The target was the carrier domain of the L-2-aminoadipate reductase large subunit from Eremothecium gossypii.

Target sequence: SSFSPLEQEIRKIWLDLLPTRPAITSSDESFFDLGGTSILATRMAIVLRNRLNISLALSTIFRYPTVKELAKEISRVR

Starting antibody Fv, with heavy (H:) and light (L:) chains each numbered sequentially: VH: EVQLVESGGGLVQPGGSLRLSCAASGFTSDLKVINWVRQAPGKGLEWVGEILSLEPISTTHYAESVKGRFTISRDDSKNSLYLQMNSLKTEDTAVYYCARRVIIEIGPLYITLYVDPWGQGTTVTVSS VL: DIVMTQTPLSLSVTPGQPASISCKSSQSLRDEYGKDLLNWVLQKPGQSPQRLIYEASKRASGVPDRFSGSGSGTDFTLKISRVEAEDVGVYYCMQLYNTITFGQGTKLEIK

Predicted complex (target, then binder):
Amino acid sequence: SSFSPLEQEIRKIWLDLLPTRPAITSSDESFFDLGGTSILATRMAIVLRNRLNISLALSTIFRYPTVKELAKEISRVR
Amino acid sequence: EVQLVESGGGLVQPGGSLRLSCAASGFTSDLKVINWVRQAPGKGLEWVGEILSLEPISTTHYAESVKGRFTISRDDSKNSLYLQMNSLKTEDTAVYYCARRVIIEIGPLYITLYVDPWGQGTTVTVSS
Amino acid sequence: DIVMTQTPLSLSVTPGQPASISCKSSQSLRDEYGKDLLNWVLQKPGQSPQRLIYEASKRASGVPDRFSGSGSGTDFTLKISRVEAEDVGVYYCMQLYNTITFGQGTKLEIK
């Protein structure tokens, strides 16, 4: 499926963090269902803040755990 | 001050079930990460699983040795977490601890992580 | 899974003498911004574990300065400069890089 540019950035970060390096073929898959843990999610938040130069509450990654939801929330707060 | 108190341990036969409780108090953050860790008699510490809670959301993860047999859940009305243990084996005999993973943001790119506090533990014995 | 290997598994130390415990991980525990996600905990006889060191080298509140942690990446060391009677127990390294895994433990005894 087609990923927006922001969704592609999130997907790349997830692939770098998730040890199984799963195929992420849908923007509706949860980070946690793909093998993400509390610590990996915390590390994801830091990487996102740095690479996207954004202020992102740590809770956001837990509340919006899919590529689609996270991208939408990031776009909203930019 | 966060406090964790385990209960519900006891003697159970192989194939049986048992539910452990972790009573939690003193949290000041909506985000709570609690781990279950066990210790077989005379052995080292072994991680069992985690629950990450941010109401109404929770997510769980399990060690491979217990996946499919153990389930971690929460009851917000009682400030409690549970470890439901099914299809118990003699290898599950251990003291079971709940422990909080602390996540502290020092700066935008710096998060401090550790595990504190640990509960006092509750003993599960699986024996025929 | 990240495997944590401790050596030695047992130490017997004369009071006042130093002690050193090694911990090796099967992969780097260094995060994206240079922190080593390695903790040390102590389990005193009959007690639950208590934290000692976080981020490989930082002492937890209330931990005496005779305890120090060092190392990075895959190789870590816990040192006690002068062992006291209250230091007896089992020392575990544990990784917080993904899930939690523990070393086998190092039992410290006074001789």

All structures and binding outcomes described here were predicted by computation, and none was measured.

The first variant carried H:L54F, H:P56G and H:I57R in CDR-H2. H:Leu54 had rested against Ser59 and Arg63 of the target, whose residues carry no prefix; H:Ile57 had also touched Arg63, while H:Pro56 had no stable partner. These substitutions raised predicted affinity, and the variant became the reference, the basis for further changes. H:Phe54 additionally reached Phe62, H:Arg57 hydrogen-bonded to the Phe62 backbone, and H:Glu55 gained a salt bridge to Arg63. Broader aromatic packing and polar pairing probably suited this helix, although the individual contributions were not separable.

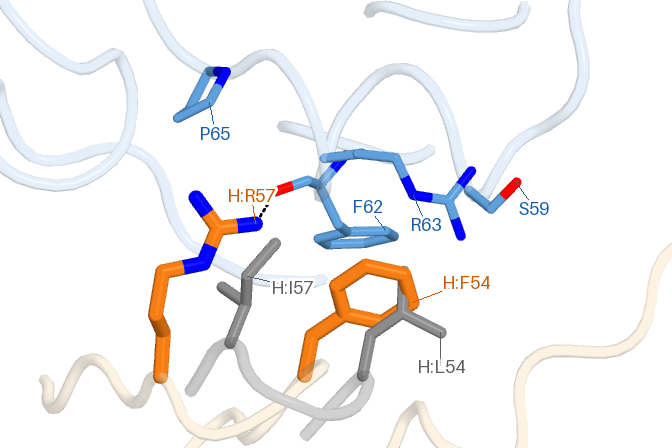
H:L54F and H:I57R beside Ser59, Phe62 and Arg63, with old side chains in gray, new ones in orange and target residues in blue. The close-ups each come from a single predicted structure, whose polar contacts are dashed; the text goes by what most predictions agree on, which may be fewer bonds.

The next variant combined H:R57F, H:I111L and H:L113M. H:Arg57 had bonded to the Phe62 backbone; in CDR-H3, H:Ile111 had contacted Thr42, Ile46 and Leu58, and H:Leu113 had contacted Ile39 and Thr42. Applied to the reference, the set was predicted to be detrimental to binding. H:Phe57 exchanged the hydrogen bond for contact with Phe32, H:Leu111 lost Leu58, and H:Met113 lost Thr42, suggesting that hydrophobicity alone did not ensure a fit.

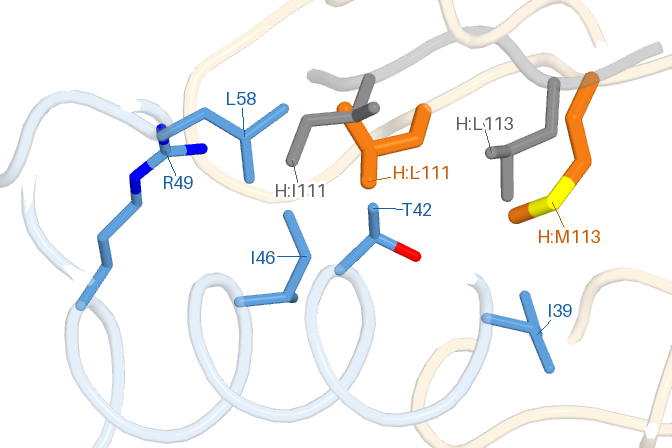
H:I111L and H:L113M with Ile39, Thr42, Ile46 and Leu58.

H:L109I, L:E32S and L:L96I followed. H:Leu109 had lain against Arg49, L:Leu96 had grazed Ile39, and L:Glu32 in CDR-L1 had formed a salt bridge with Arg43 while touching Val47. In this variant, the modelled interaction was greatly weakened. All three new residues made only marginal contact, and CDR-H3 packing against Thr42 and Leu58 receded. Loss of the charge pair was a plausible contributor.

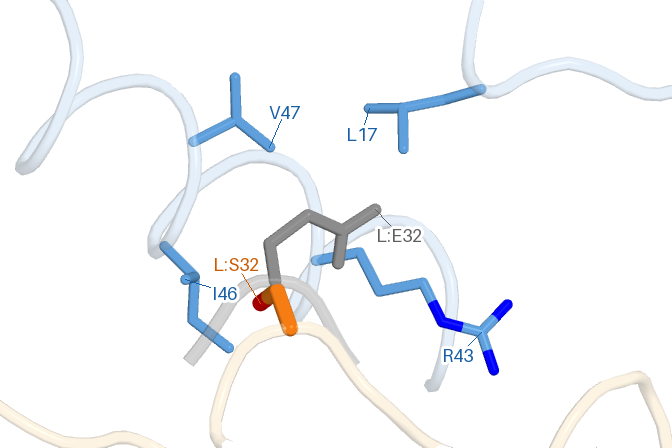
L:E32S with Arg43, Ile46 and Val47.

Another variant introduced H:E105F, H:P108Q and L:T99V. H:Glu105 had paired with Arg49 and bonded to the Leu58 backbone, the H:Pro108 backbone had bonded to Arg49, and L:Thr99 had brushed Ile39. Here the predicted strength of binding shrank sharply. H:Phe105 touched Leu58 without either polar interaction, H:Gln108 kept the backbone bond, and L:Val99 remained peripheral. The bulky ring or the loss of proline's rigidity may have disturbed CDR-H3, which lost packing elsewhere.

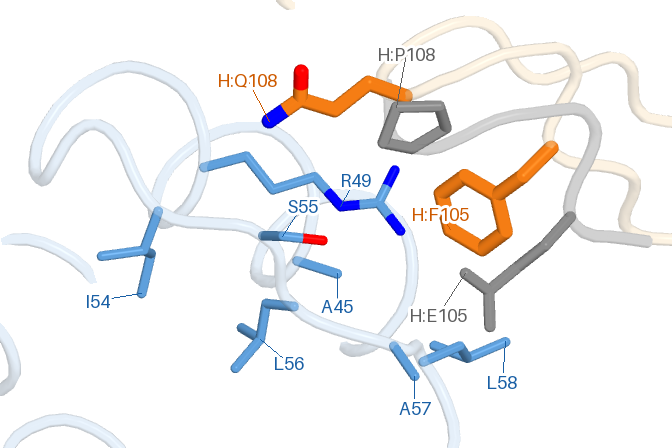
H:E105F and H:P108Q near Ala45, Arg49 and Leu58.

H:V33I, H:L52Y and L:E32D came next. H:Val33 and H:Leu52 had both contacted Ser38, the latter also Phe62, and L:Glu32 had paired with Arg43. The computed verdict on binding was strongly unfavorable. H:Ile33 scarcely met Ser38, while H:Tyr52 left it for Phe32 and the Gly36 backbone. L:Asp32 retained the charge but lost the salt bridge, possibly because it was too short.

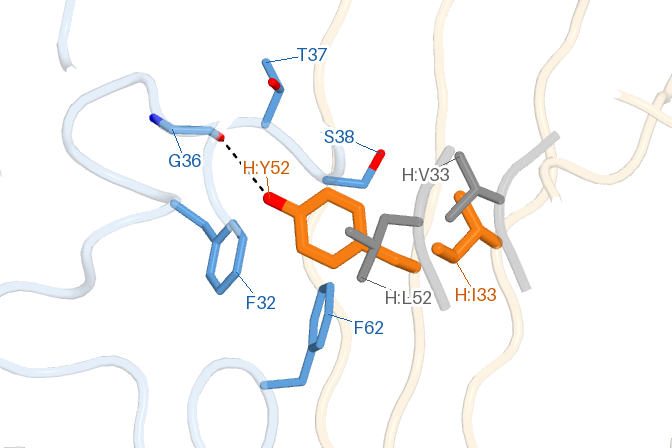
H:L52Y and H:V33I with Phe32, Gly36, Ser38 and Phe62.

The sixth variant comprised H:V33Q, H:E50A and H:I111L. H:Glu50 in CDR-H2 had hydrogen-bonded to both the backbone and side chain of Ser38, which H:Val33 also touched, and H:Ile111 had spanned Thr42, Ile46 and Leu58. The substitutions lowered predicted affinity severely. The antibody could not be placed reliably on the target, so new contacts were unknown, though alanine could not have reproduced the glutamate's bonds.

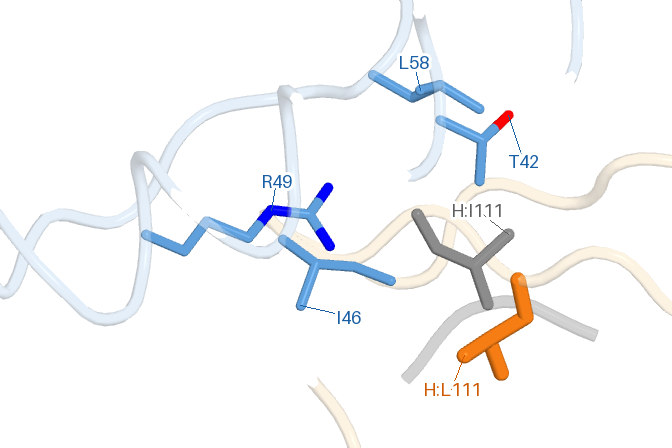
H:I111L, superimposed on the reference pose, with Thr42, Ile46 and Leu58.

H:E50T was then combined with H:I103V and L:Y33V. H:Glu50 had held Ser38, H:Ile103 had lightly touched Ser38, Thr42 and Leu58, and L:Tyr33 had leaned on Ile46. This combination was predicted to be highly detrimental to binding. The valines broadly retained their predecessors' contacts, whereas H:Thr50 had no lasting partner, pointing to the missing Ser38 bonds as the likeliest cause.

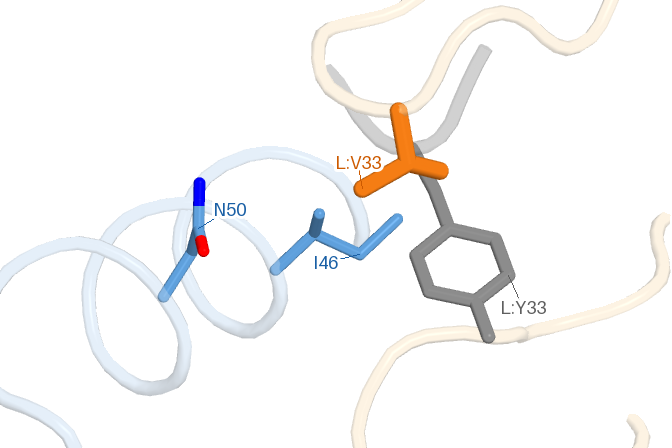
L:Y33V with Ile46 and Asn50.

H:R57Q, H:E105W and H:L113N replaced residues that had respectively engaged the Phe62 backbone, Arg49 and Leu58, and Ile39 and Thr42. In this variant, the computed interaction was much weaker. H:Trp105 spread across Ala45, Ile46, Arg49 and Leu58, but H:Gln57 disengaged and the polar H:Asn113 hardly reached its partners. The added aromatic surface apparently did not offset the lost interactions.

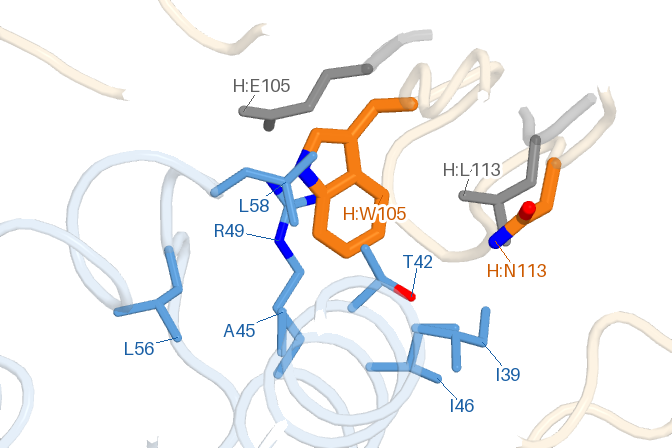
H:E105W and H:L113N with Ile39, Thr42, Ala45, Ile46, Arg49 and Leu58.

The ninth variant carried H:E50I, H:L109A and H:L113V, at positions that had respectively contacted Ser38, Arg49, and Ile39 and Thr42. Its expected binding strength shrank markedly. Neither H:Ile50 nor H:Ala109 maintained contact, and H:Val113 only skimmed Ile39. Removing the Ser38 bonds while shortening two hydrophobic side chains probably loosened several parts of the interface at once.

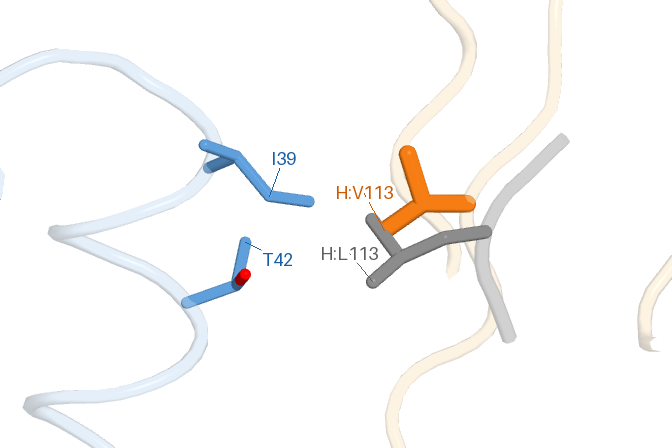
H:L113V with Ile39 and Thr42.

H:R101L, H:E105P and H:L113I all lay in CDR-H3. H:Arg101 had hydrogen-bonded to Ser38, H:Glu105 had engaged Arg49 and Leu58, and H:Leu113 had covered Ile39 and Thr42. The predicted verdict on binding was favorable, and this variant became the reference. H:Leu101 lightly met Ser38 and Ile39, H:Pro105 rested on Leu58, and both H:Ile113 and H:Ile103 contacted Thr42. The contacts did not readily explain the gain, since polar bonds were lost; avoiding a partly buried arginine or stiffening the loop may have helped.

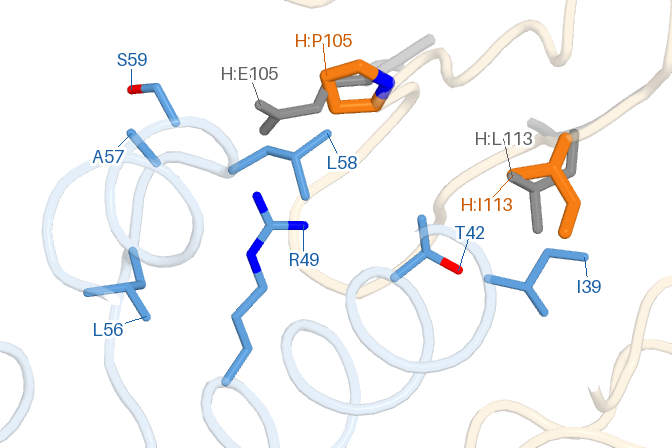
H:E105P and H:L113I with Ile39, Thr42, Arg49 and Leu58.

The light chain then received L:E32Y, L:Y97G and L:T99V. L:Glu32 had paired with Arg43, which L:Tyr97 in CDR-L3 held through both backbone and side chain, and L:Thr99 had grazed Thr37 and Ile39. The substitutions lowered modelled affinity substantially. L:Tyr32 lay against Ile46 and Asn50, L:Gly97 kept only the backbone bond, and L:Val99 changed little. Depriving Arg43 of both side-chain partners was the probable cost.

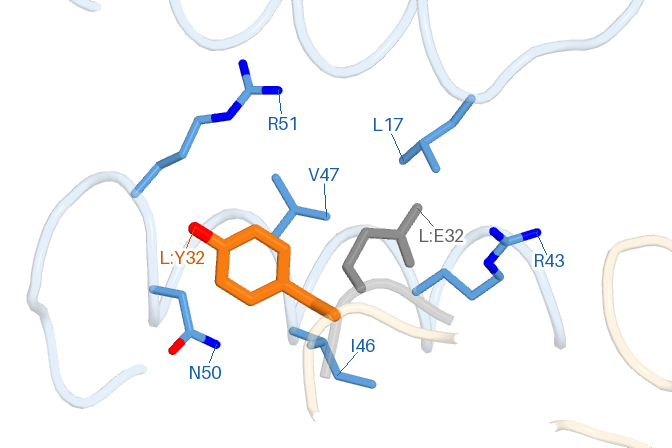
L:E32Y with Arg43, Ile46, Val47 and Asn50.

In the next variant, H:G107L and L:D31P accompanied L:Y97V. H:Gly107 had brushed Arg49, L:Asp31 had brushed Arg43 and Ile46, and L:Tyr97 had held Arg43. The set was predicted to be roughly neutral for binding and was not retained. L:Val97 preserved the backbone bond, L:Pro31 stayed marginal, and H:Leu107 settled against Arg49 as its neighbours withdrew. New CDR-L1 contacts, including a salt bridge from L:Glu32 to Arg51, may have balanced the losses.

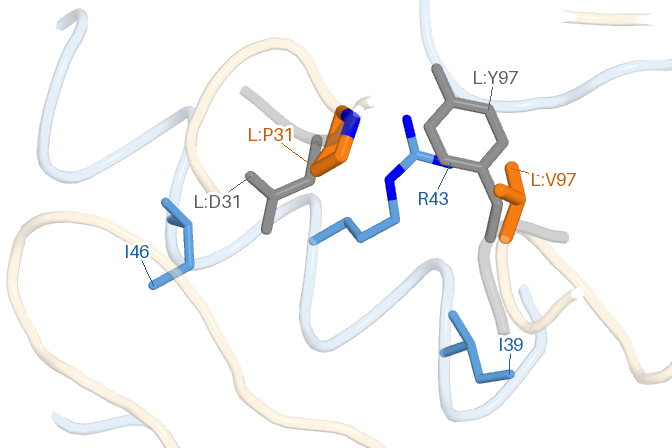
L:Y97V and L:D31P with Ile39, Arg43 and Ile46.

H:L101V, L:L96V and L:Y97L were examined together. H:Leu101 had lightly touched Ser38 and Ile39, L:Leu96 had rested on Ile39, and L:Tyr97 had engaged Arg43. The predicted interaction was greatly weakened. H:Val101 lost contact and L:Val96 scarcely reached Ile39, while L:Leu97 retained packing and the backbone bond to Arg43. Because the preceding variant had tolerated losing the tyrosine, thinner packing around Ile39 seemed the likelier explanation.

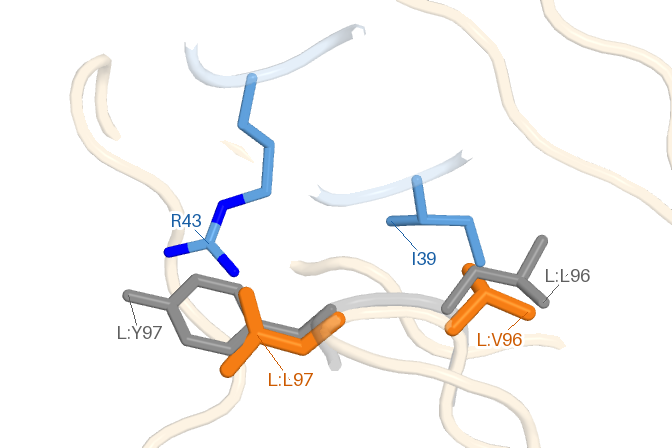
L:Y97L and L:L96V with Ile39 and Arg43.

H:P105D, H:Y110S and H:I113L again altered CDR-H3. H:Pro105 had touched Leu58 and H:Ile113 had touched Thr42, while H:Tyr110 had no consistent partner. Computed binding strength grew, and this variant became the reference. H:Asp105 formed a salt bridge with Arg49, H:Ser110 grazed Ile46, H:Leu113 returned to Ile39, and H:Ile111 regained Leu58. Charge pairing beside restored hydrophobic packing plausibly accounted for the gain, though no substitution was tested alone.

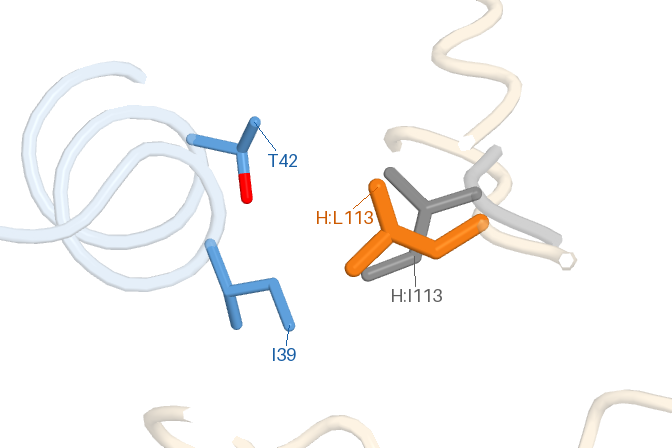
H:I113L with Ile39 and Thr42.

A further variant carried H:R57Y, L:E32L and L:L37Q. H:Arg57 had bonded to the backbones of Phe62 and Arg63, while L:Glu32 had paired with Arg43 and L:Leu37 had lain against it. The modelled verdict on binding was unfavorable. H:Tyr57 contacted Phe32 instead, L:Leu32 kept only Val47, and L:Gln37 hardly met Arg43. Nonpolar contact seemed a poor replacement for the hydrogen bonds and salt bridge.

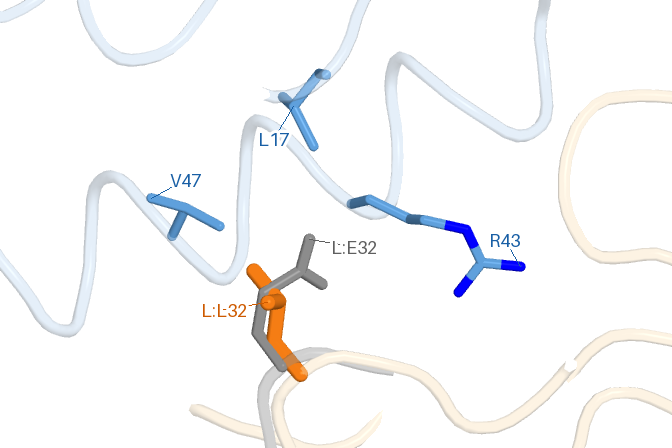
L:E32L with Leu17, Arg43 and Val47.

L:Y33F, L:Y97T and L:N98S were also combined. L:Tyr33 had covered Ile46, Val47 and Asn50, hydrogen-bonding to the last; L:Tyr97 had held Arg43; and L:Asn98 had contacted Thr37 and Leu40. The substitutions left predicted affinity essentially unchanged, and the reference stood. L:Phe33 retained the packing, and L:Thr97 and L:Ser98 kept their backbone bonds to Arg43 and Thr37, suggesting that neither tyrosine hydroxyl was essential.

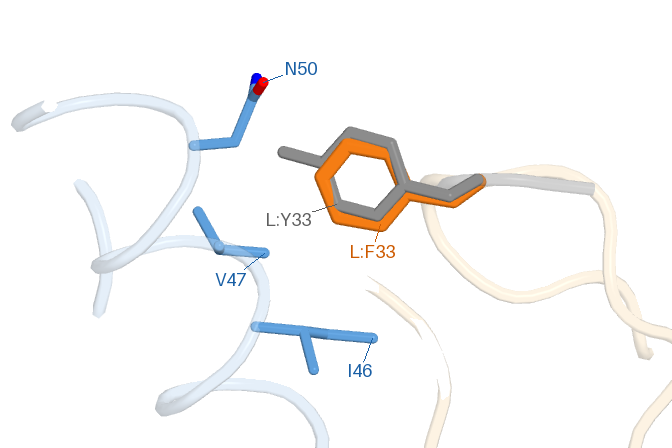
L:Y33F with Ile46, Val47 and Asn50.

The fourteenth variant ranked highest overall, with predicted binding far better than that of the starting design. It carried H:L54F, H:P56G, H:I57R, H:R101L, H:E105D and H:Y110S.

Final sequence: VH: EVQLVESGGGLVQPGGSLRLSCAASGFTSDLKVINWVRQAPGKGLEWVGEILSFEGRSTTHYAESVKGRFTISRDDSKNSLYLQMNSLKTEDTAVYYCARLVIIDIGPLSITLYVDPWGQGTTVTVSS VL: DIVMTQTPLSLSVTPGQPASISCKSSQSLRDEYGKDLLNWVLQKPGQSPQRLIYEASKRASGVPDRFSGSGSGTDFTLKISRVEAEDVGVYYCMQLYNTITFGQGTKLEIK

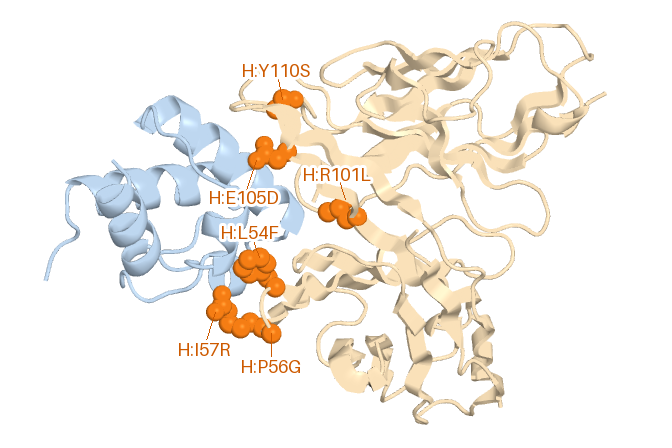
The final complex, with the target in pale blue, the binder in pale orange and side chains differing from the start as orange spheres.

Although substitutions were always assessed in groups, the predictions consistently favored three polar anchors: H:Glu50 at Ser38, L:Glu32 at Arg43, and H:Arg57 at the Phe62 backbone. Around them they favored closely fitted hydrophobic residues, with H:Phe54 against Phe62 and Arg63, H:Ile111 across Thr42, Ile46 and Leu58, and H:Leu101, H:Leu113 and L:Leu96 around Ile39. At H:105, a short acid facing Arg49 featured in the best design, although proline was also accommodated. L:33 accepted either tyrosine or phenylalanine, and L:97 and L:98 tolerated some smaller side chains that kept their backbone bonds. The predictions argued against replacing either anchoring glutamate, even with aspartate at L:32, placing aromatic residues at H:57 or H:105, and shortening the leucines around Ile39.